The target is a HAD family hydrolase from Clostridiaceae.

Target sequence: METKLIIFDMDGVLADTEPLHRNSKYKILERFGVHEKPDLSWTVGIPNKEIWERLMSQYGFQSDAATCEQMQYDGILEEMAEIHLPPSQGLIPLLDWMEEQKIPVAIASSSNRYFVDRVTEFLGIKHRFRWIVCGDEVARKKPDPDAYQKVLQLAGITPNQAIAIEDSHSGSKAAFRAGIPCIGYQNPTSGEQDLSCCTTLIQHLEQVKDLIP

Starting minibinder sequence: QSARARKEEVRRLYAQASPTQRARFEKYRAQFRARVREAGGSALDDDDDDLDPEEFEALQERQIIIFVLQQPQ

Predicted starting complex, target first:
């Protein structure tokens, strides 16, 4: 068997964006009069529609999930620019190595096209990915396998010819349900994640080179 | 696809594997079982799936052997 494609999750894999998602959610909550900072670790890998519906219900403020999601994405992009958020440590050398090995790369994200495009452009890496599938382009977001299945369809390959890299429970379960072997990236900024669906775990992205022929 | 069919597929693929690849399979399978135990032995209870533990194990073993066969001999 030969690996023909590596499929990356974006948030928590390509860049350490989960703290920025958290910070943006706190700012939005504050705008609606919620000044406490609840534990939002449960939100990692969860679709934004579900997150905002639960927060609106819990705190009783009036808006809608689409408005909150757009505010969240814009807030993240602002903070990325302010702090000059780099690509994940080891990502650029890994992508360079994959290019040298002629292994194409793709993105499967639960985030919408607007956000994925702007994040990958900001990081200077969008041009490296041959296929990019976003959450608003499939019927069901992670943990459903739809984004991964769409990447496989576009690439014209079977699940056993791909490897996924994920940092979250929801994303690793999506890869598992798609039949794709998944490397769990234990990123500290993603908090504790149930990666039991992953084939193996790594702590540094450069370790991927040791797992791919 | 039944758990039995998946286990049979794993046996066939394992037989194709080199001694090095078989050792990796056994290592990754042991690591998988440890991760499931660390998750409280109830990884399926946190999921929306209807998979029972035997089906989950069979599916994961299939993923492990596929992953191993993608690695150098």
């Amino acid at each position: 068997m030969e690996t023909k494609l590596i499929i990356f999750d974006m948030d928590g894999v390509l860049a350490d964006t989960e703290p920025l998602h958290r910070n943006s959610k706190y700012k939005i909550l504050e705008r609606f009069g919620v000044h406490e900072k609840p534990d939002l670790s449960w939100t990692v890998g969860i679709p934004n529609k579900e997150i905002w519906e639960r927060l609106m219900s819990q705190y009783g403020f009036q808006s809608d999930a689409a408005t909150c999601e757009q505010m969240q994405y814009d807030g993240i992009l602002e903070e990325m620019a302010e702090i000059h958020l780099p690509p994940s440590q080891g990502l650029i050398p890994l992508l360079d190595w994959m290019e040298e090995q002629k292994i194409p790369v793709a993105i499967a994200s639960s985030s919408n096209r607007y956000f994925v495009d702007r994040v990958t452009e900001f990081l200077g890496i969008k041009h490296r990915f041959r296929w990019i599938v976003c959450g608003d382009e499939v019927a069901r977001k992670k943990p459903d396998p739809d984004a991964y299945q769409k990447v496989l369809q576009l690439a014209g390959i079977t699940p056993n010819q791909a490897i996924a890299i994920e940092d979250s429970h929801s994303g690793s379960k999506a890869a598992f349900r798609a039949g794709i072997p998944c490397i769990g990236y234990q990123n500290p900024t993603s908090g504790e994640q149930d990666l039991s669906c992953c084939t193996t775990l790594i702590q540094h992205l450069e370790q991927v080179k040791d797992l791919i022929p | 696809q039944s758990a039995r069919a998946r286990k049979e597929e794993v046996r066939r693929l394992y037989a194709q594997a080199s001694p090095t690849q078989r050792a990796r399979f056994e290592k990754y399978r042991a690591q998988f079982r440890a991760r499931v135990r660390e998750a409280g032995g109830s990884a399926l209870d946190d999921d929306d799936d209807d998979l029972d533990p035997e089906e989950f194990e069979a599916l994961q073993e299939r993923q492990i052997i596929i992953f191993v066969l993608q690695q150098p001999q």

All structures and outcomes here are computer predictions, not measurements.

## Variant 1: I66V

The binding outlook for I66V is likely positive. In the binder's third helix, valine keeps isoleucine's packing against target Asn160 and Pro181, while binder Gln70 gains a hydrogen bond to target Thr3. The smaller side chain may let the helix settle closer. This variant becomes the reference, the best design so far, on which further swaps are made.

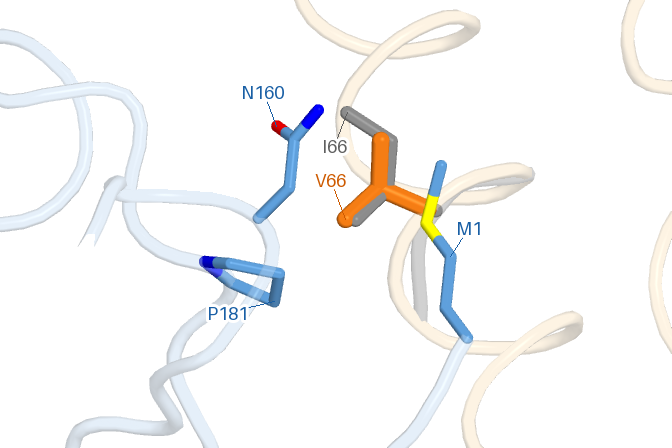
I66V beside target Met1, Asn160 and Pro181, with the old side chain gray, the new one orange and target residues blue. Only one of the repeated predictions is pictured each time, with dashes for its possible hydrogen bonds; a bond that most other predictions lack is treated as absent in the text.

## Variant 2: Y28R, D49Y, F67G

Together, Y28R, D49Y and F67G greatly reduce predicted affinity, and the binder cannot be placed reliably. In the reference, Tyr28 in the second helix rests on target Thr200, and loop residue Asp49 forms a salt bridge with target Arg177. Phe67, in the third helix, covers target Ile163, Pro181, Ile183, Thr199, Thr200 and Leu211. Glycine would leave that largely hydrophobic patch bare, but the three effects cannot be separated.

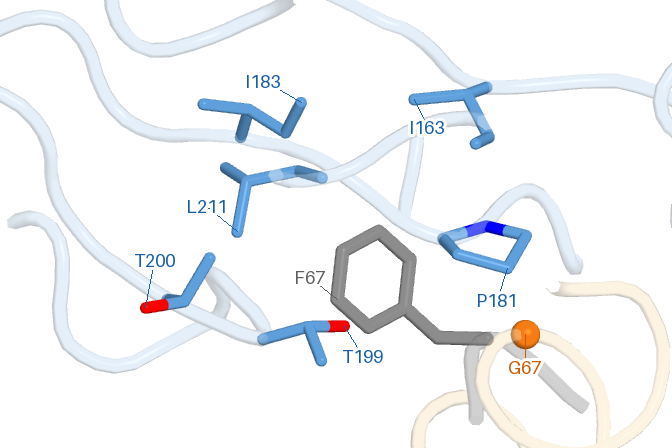
F67G laid onto the reference pose, with target Ile163, Pro181, Ile183, Thr199, Thr200 and Leu211.

## Variant 3: Q63R

Once Q63R is introduced, the modelled interaction weakens. Binder Gln63, in the third helix, lies against target Phe176 and Gly179 and hydrogen-bonds to their backbone. Arginine yields no dependable pose, perhaps because it is too long for such a close approach.

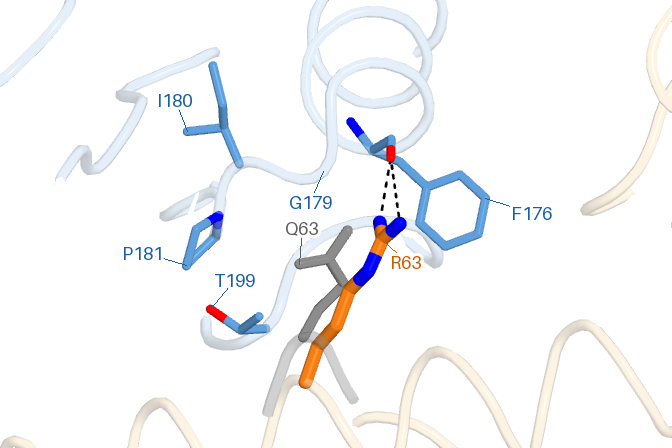
Q63R with target Phe176, Gly179, Ile180, Pro181 and Thr199.

## Variant 4: Q63Y

For Q63Y, the binding outlook is strongly negative, and the pose is again uncertain. A rigid ring replaces the amide that bonds to the target backbone. Taken with arginine, this suggests little room for bulk at binder position 63.

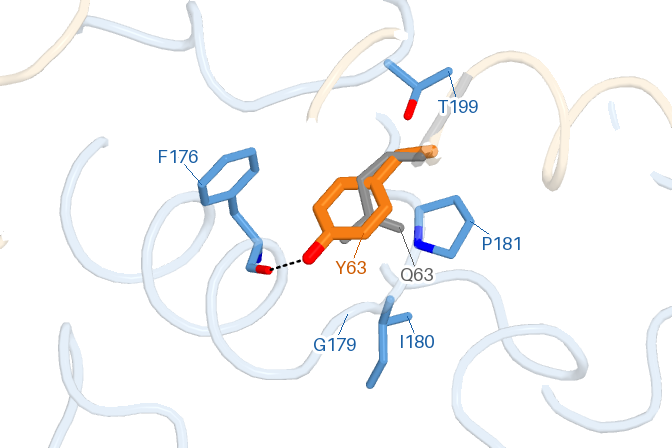
Q63Y with target Phe176, Gly179, Ile180, Pro181 and Thr199.

## Variant 5: F67R

The F67R swap sharply reduces predicted affinity and leaves no trustworthy pose. Binder Phe67 normally shields the target patch around Ile163, Ile183 and Leu211 from water. Arginine would bring a charge onto this nonpolar surface, probably at a high cost in lost hydration.

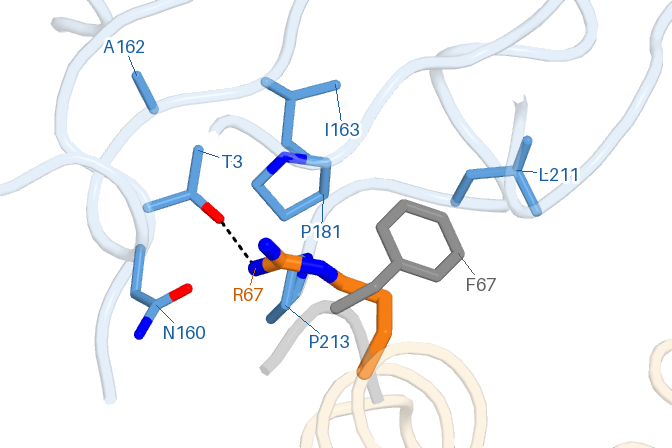
F67R with target Thr3, Asn160, Ala162, Ile163, Pro181, Leu211 and Pro213.

## Variant 6: L69P

With L69P, the modelled interaction becomes far weaker and the binder's placement is unresolved. Leu69, near the end of the third helix, touches target Met1 and shares a backbone hydrogen bond with it. Proline lacks a backbone NH and distorts helices, so it may disturb both this contact and its neighbours.

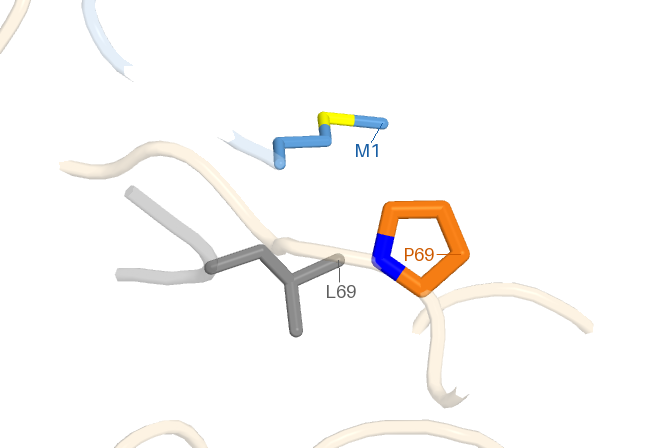
L69P laid onto the reference pose, with target Met1.

## Variant 7: Q70T

The binding outlook for Q70T is likely negative. From the third helix, binder Gln70 lies against target Thr3 and Ile163 and hydrogen-bonds to Thr3 and the Asn160 backbone. Threonine contacts only target Met1. Although polar, it seems too short to reach glutamine's partners.

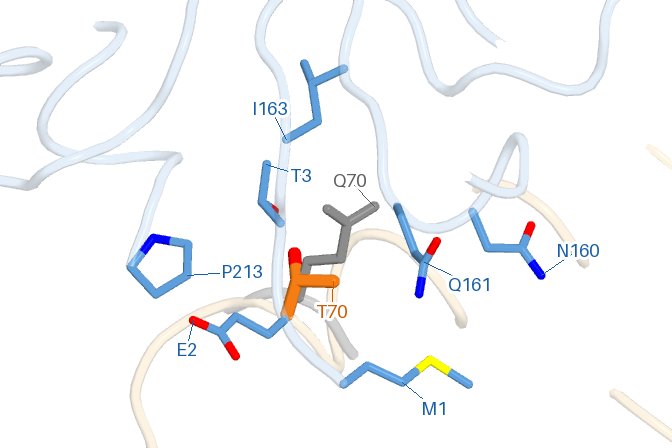
Q70T with target Met1, Glu2, Thr3, Asn160, Gln161, Ile163 and Pro213.

## Variant 8: F67W

The F67W swap greatly lowers predicted affinity, and no convincing pose emerges. Tryptophan preserves the aromatic character of binder Phe67, but its double ring may not fit between target Pro181, Ile183 and Leu211. Shape appears to matter here as well as hydrophobicity.

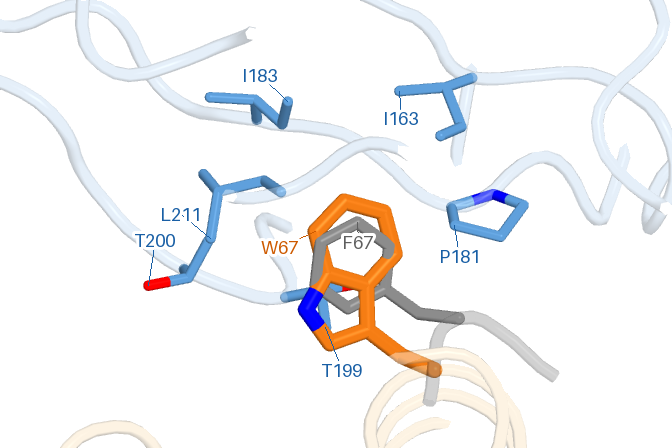
F67W with target Ile163, Pro181, Ile183, Thr199, Thr200 and Leu211.

## Variant 9: Y28L, Q60I

Once Y28L and Q60I are introduced, the modelled interaction weakens and the pose becomes unreliable. Leucine removes the binder ring resting on target Thr200. Isoleucine replaces third-helix Gln60, which touches target Phe176 and hydrogen-bonds to the backbone of Cys197 and Cys198. Either swap, or both, could be responsible.

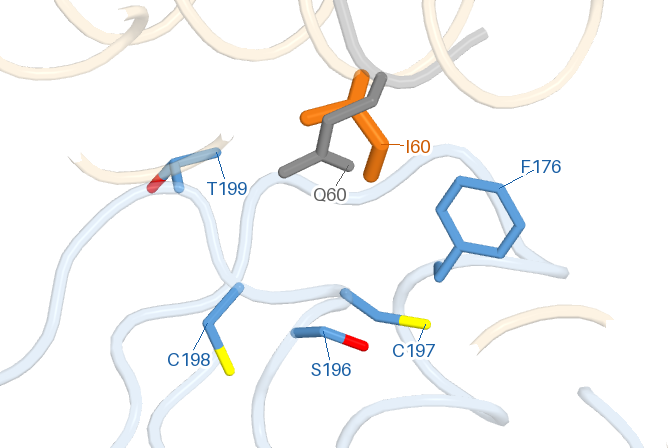
Q60I with target Phe176, Ser196, Cys197, Cys198 and Thr199.

## Variant 10: F32Q

For F32Q, the binding outlook is likely positive. Binder Phe32, in the second helix, only grazes target Ser196, whereas glutamine hydrogen-bonds to the backbone of Ser196 and Cys198. Binder Gln60 meanwhile loses its bonds to Cys197 and Cys198. An amide at position 32 apparently suits this loop's exposed backbone better than a ring does. The variant becomes the reference.

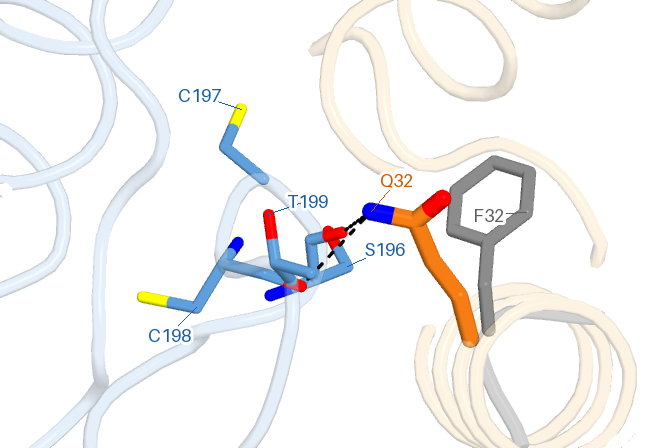
F32Q with target Ser196, Cys197, Cys198 and Thr199.

## Variant 11: Q71L

The Q71L swap is roughly neutral for predicted affinity. Binder Gln71, just past the third helix, contacts target Leu211 and hydrogen-bonds to its backbone. Leucine instead leans on target Ile212, and the two interactions may be of similar value. The reference keeps glutamine.

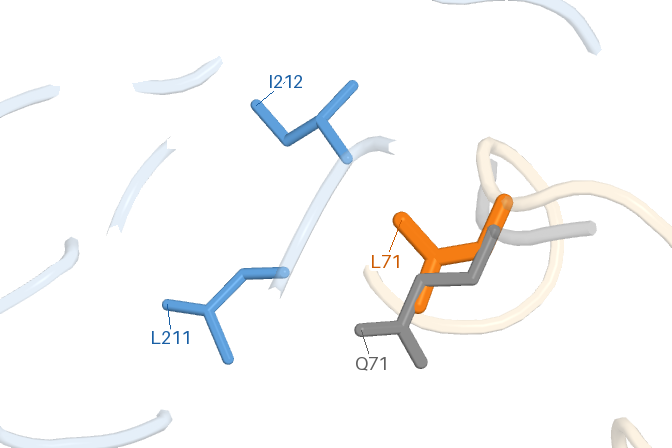
Q71L with target Leu211 and Ile212.

## Variant 12: A39S, Q60M, Q63N

With A39S, Q60M and Q63N, the modelled interaction strengthens. In the binder's second helix, Ser39 brushes target Asp194, as alanine did, and also Ser196. Met60 retains contact with target Phe176 but gives up glutamine's hydrogen bond, by now to the Ser196 backbone. Asn63 stays against target Gly179 but loses both the packing and the hydrogen bond with Phe176.

Elsewhere, binder Gln70 gains contact with target Met1, Gln32 loses its bond to Cys198, and Asp48 loses a salt bridge with Arg177. Flexible, nonpolar methionine may suit the Phe176 ring, and compact asparagine a tight site, but no single swap can be credited. All three enter the reference.

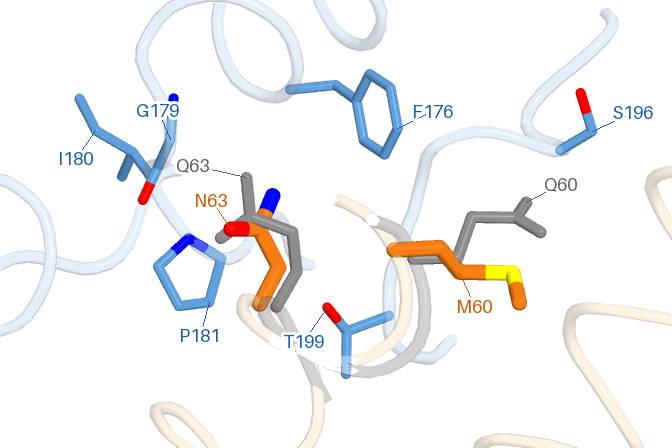
Q60M and Q63N with target Phe176, Gly179, Ile180, Pro181, Ser196 and Thr199.

## Variant 13: Y28W

The binding outlook for Y28W is strongly negative. Binder Tyr28 sits against target Thr200, but tryptophan loses this packing and only skims Thr199. The larger ring probably cannot take up tyrosine's position.

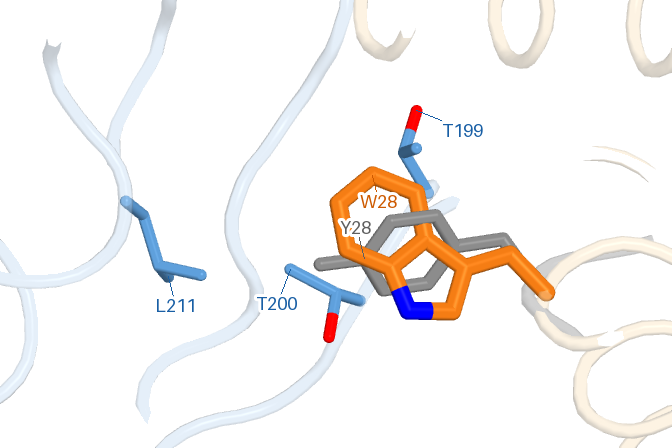
Y28W with target Thr199, Thr200 and Leu211.

## Variant 14: T20A, D48G

Together, T20A and D48G enhance predicted affinity. Neither binder position, 20 in the second helix or 48 in a loop, holds a lasting target contact before or after. Binder Gln32 regains its bond to the target Cys198 backbone, but the contacts do not show how either swap helps. Both are carried forward.

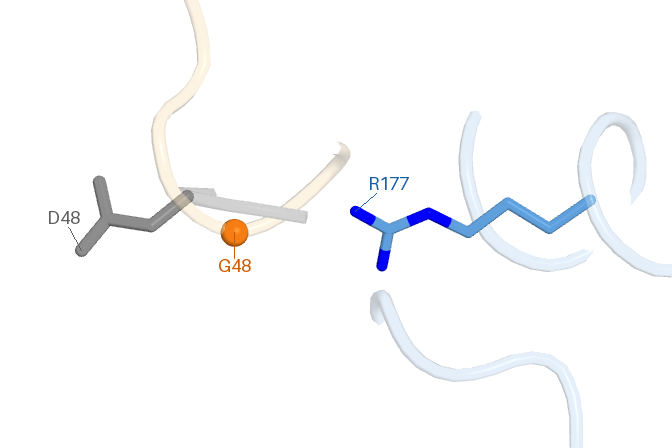
D48G with target Arg177.

## Variant 15: Q16A

After Q16A, the modelled interaction persists essentially unaltered. Neither side chain at this position in the binder's first helix engages the target consistently, which probably explains the indifference. The reference retains Gln16.

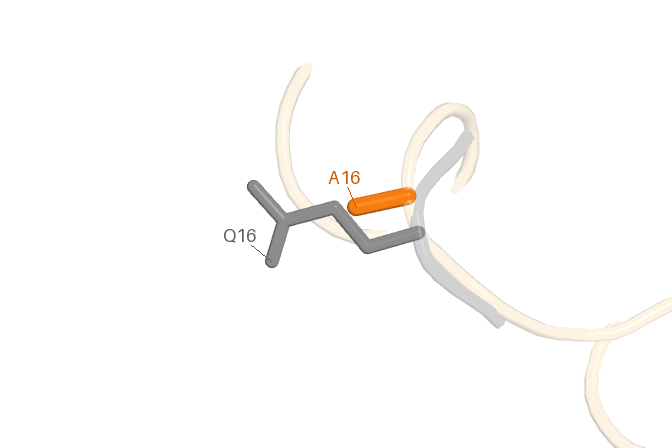
Q16A, with no target residue close enough to draw.

## Variant 16: K27R

For K27R, the binding outlook is likely neutral. The swap preserves a positive charge in the binder's second helix, and neither residue makes sustained contact with the target. Lys27 stays.

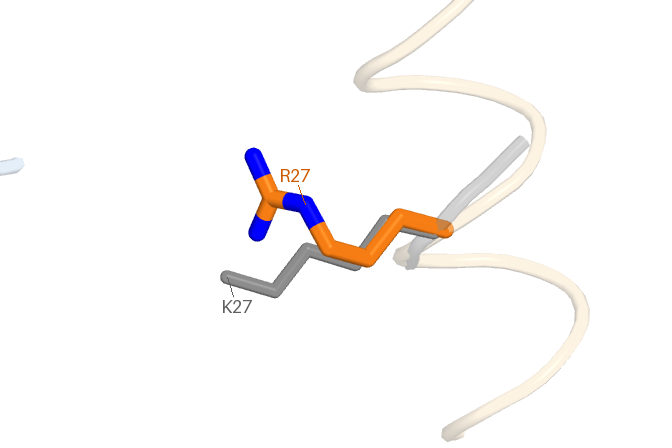
K27R, with no target residue near enough to show.

## The resulting design

Variant 14 is the best overall, carrying T20A, F32Q, A39S, D48G, Q60M, Q63N and I66V. It is predicted to bind far better than the starting design, with a confidently modelled interface.

Final sequence: QSARARKEEVRRLYAQASPAQRARFEKYRAQQRARVRESGGSALDDDGDDLDPEEFEALMERNIIVFVLQQPQ

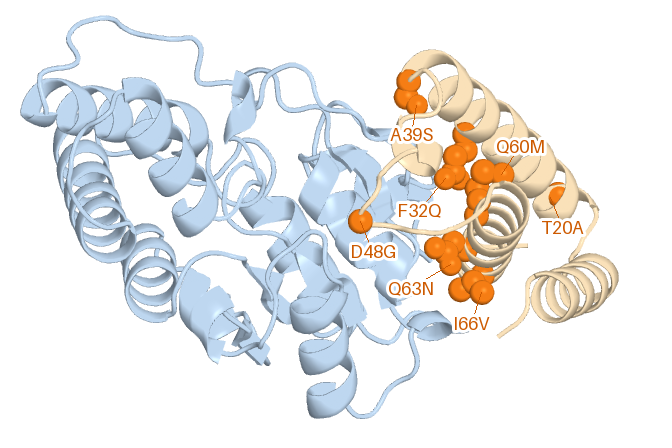
The final complex, with the target pale blue, the binder pale orange and side chains that differ from the start as orange spheres.

## What the target asks of a binder

The predictions favor a third helix with phenylalanine at position 67, covering the target's Ile163, Pro181, Ile183 and Leu211 patch. Beside it, they favor a small hydrophobic Val66 against Pro181, a long polar Gln70 reaching Thr3 and Asn160, and Leu69 against Met1. Binder Phe56, Leu59 and Met60 supply nonpolar contact with target Phe176, and compact Asn63 meets Gly179, although Met60 and Asn63 are supported only as part of a combination.

On the binder's second helix, the predictions favor Tyr28 against target Thr200 and the amide of Gln32 facing the Ser196 and Cys198 backbone. Binder Arg35 also bonds to that loop, Ser42 to target Asp194 and Arg62 to Gly179, while Asp46 pairs with Lys173, though none of these four is varied.

The swaps to avoid, by these predictions, are tryptophan at binder position 28 or 67, arginine at 67, bulky residues at 63, proline at 69 and a short side chain such as threonine at 70. Positions 16, 27 and 71 tolerate the swaps tried, with no clear predicted gain.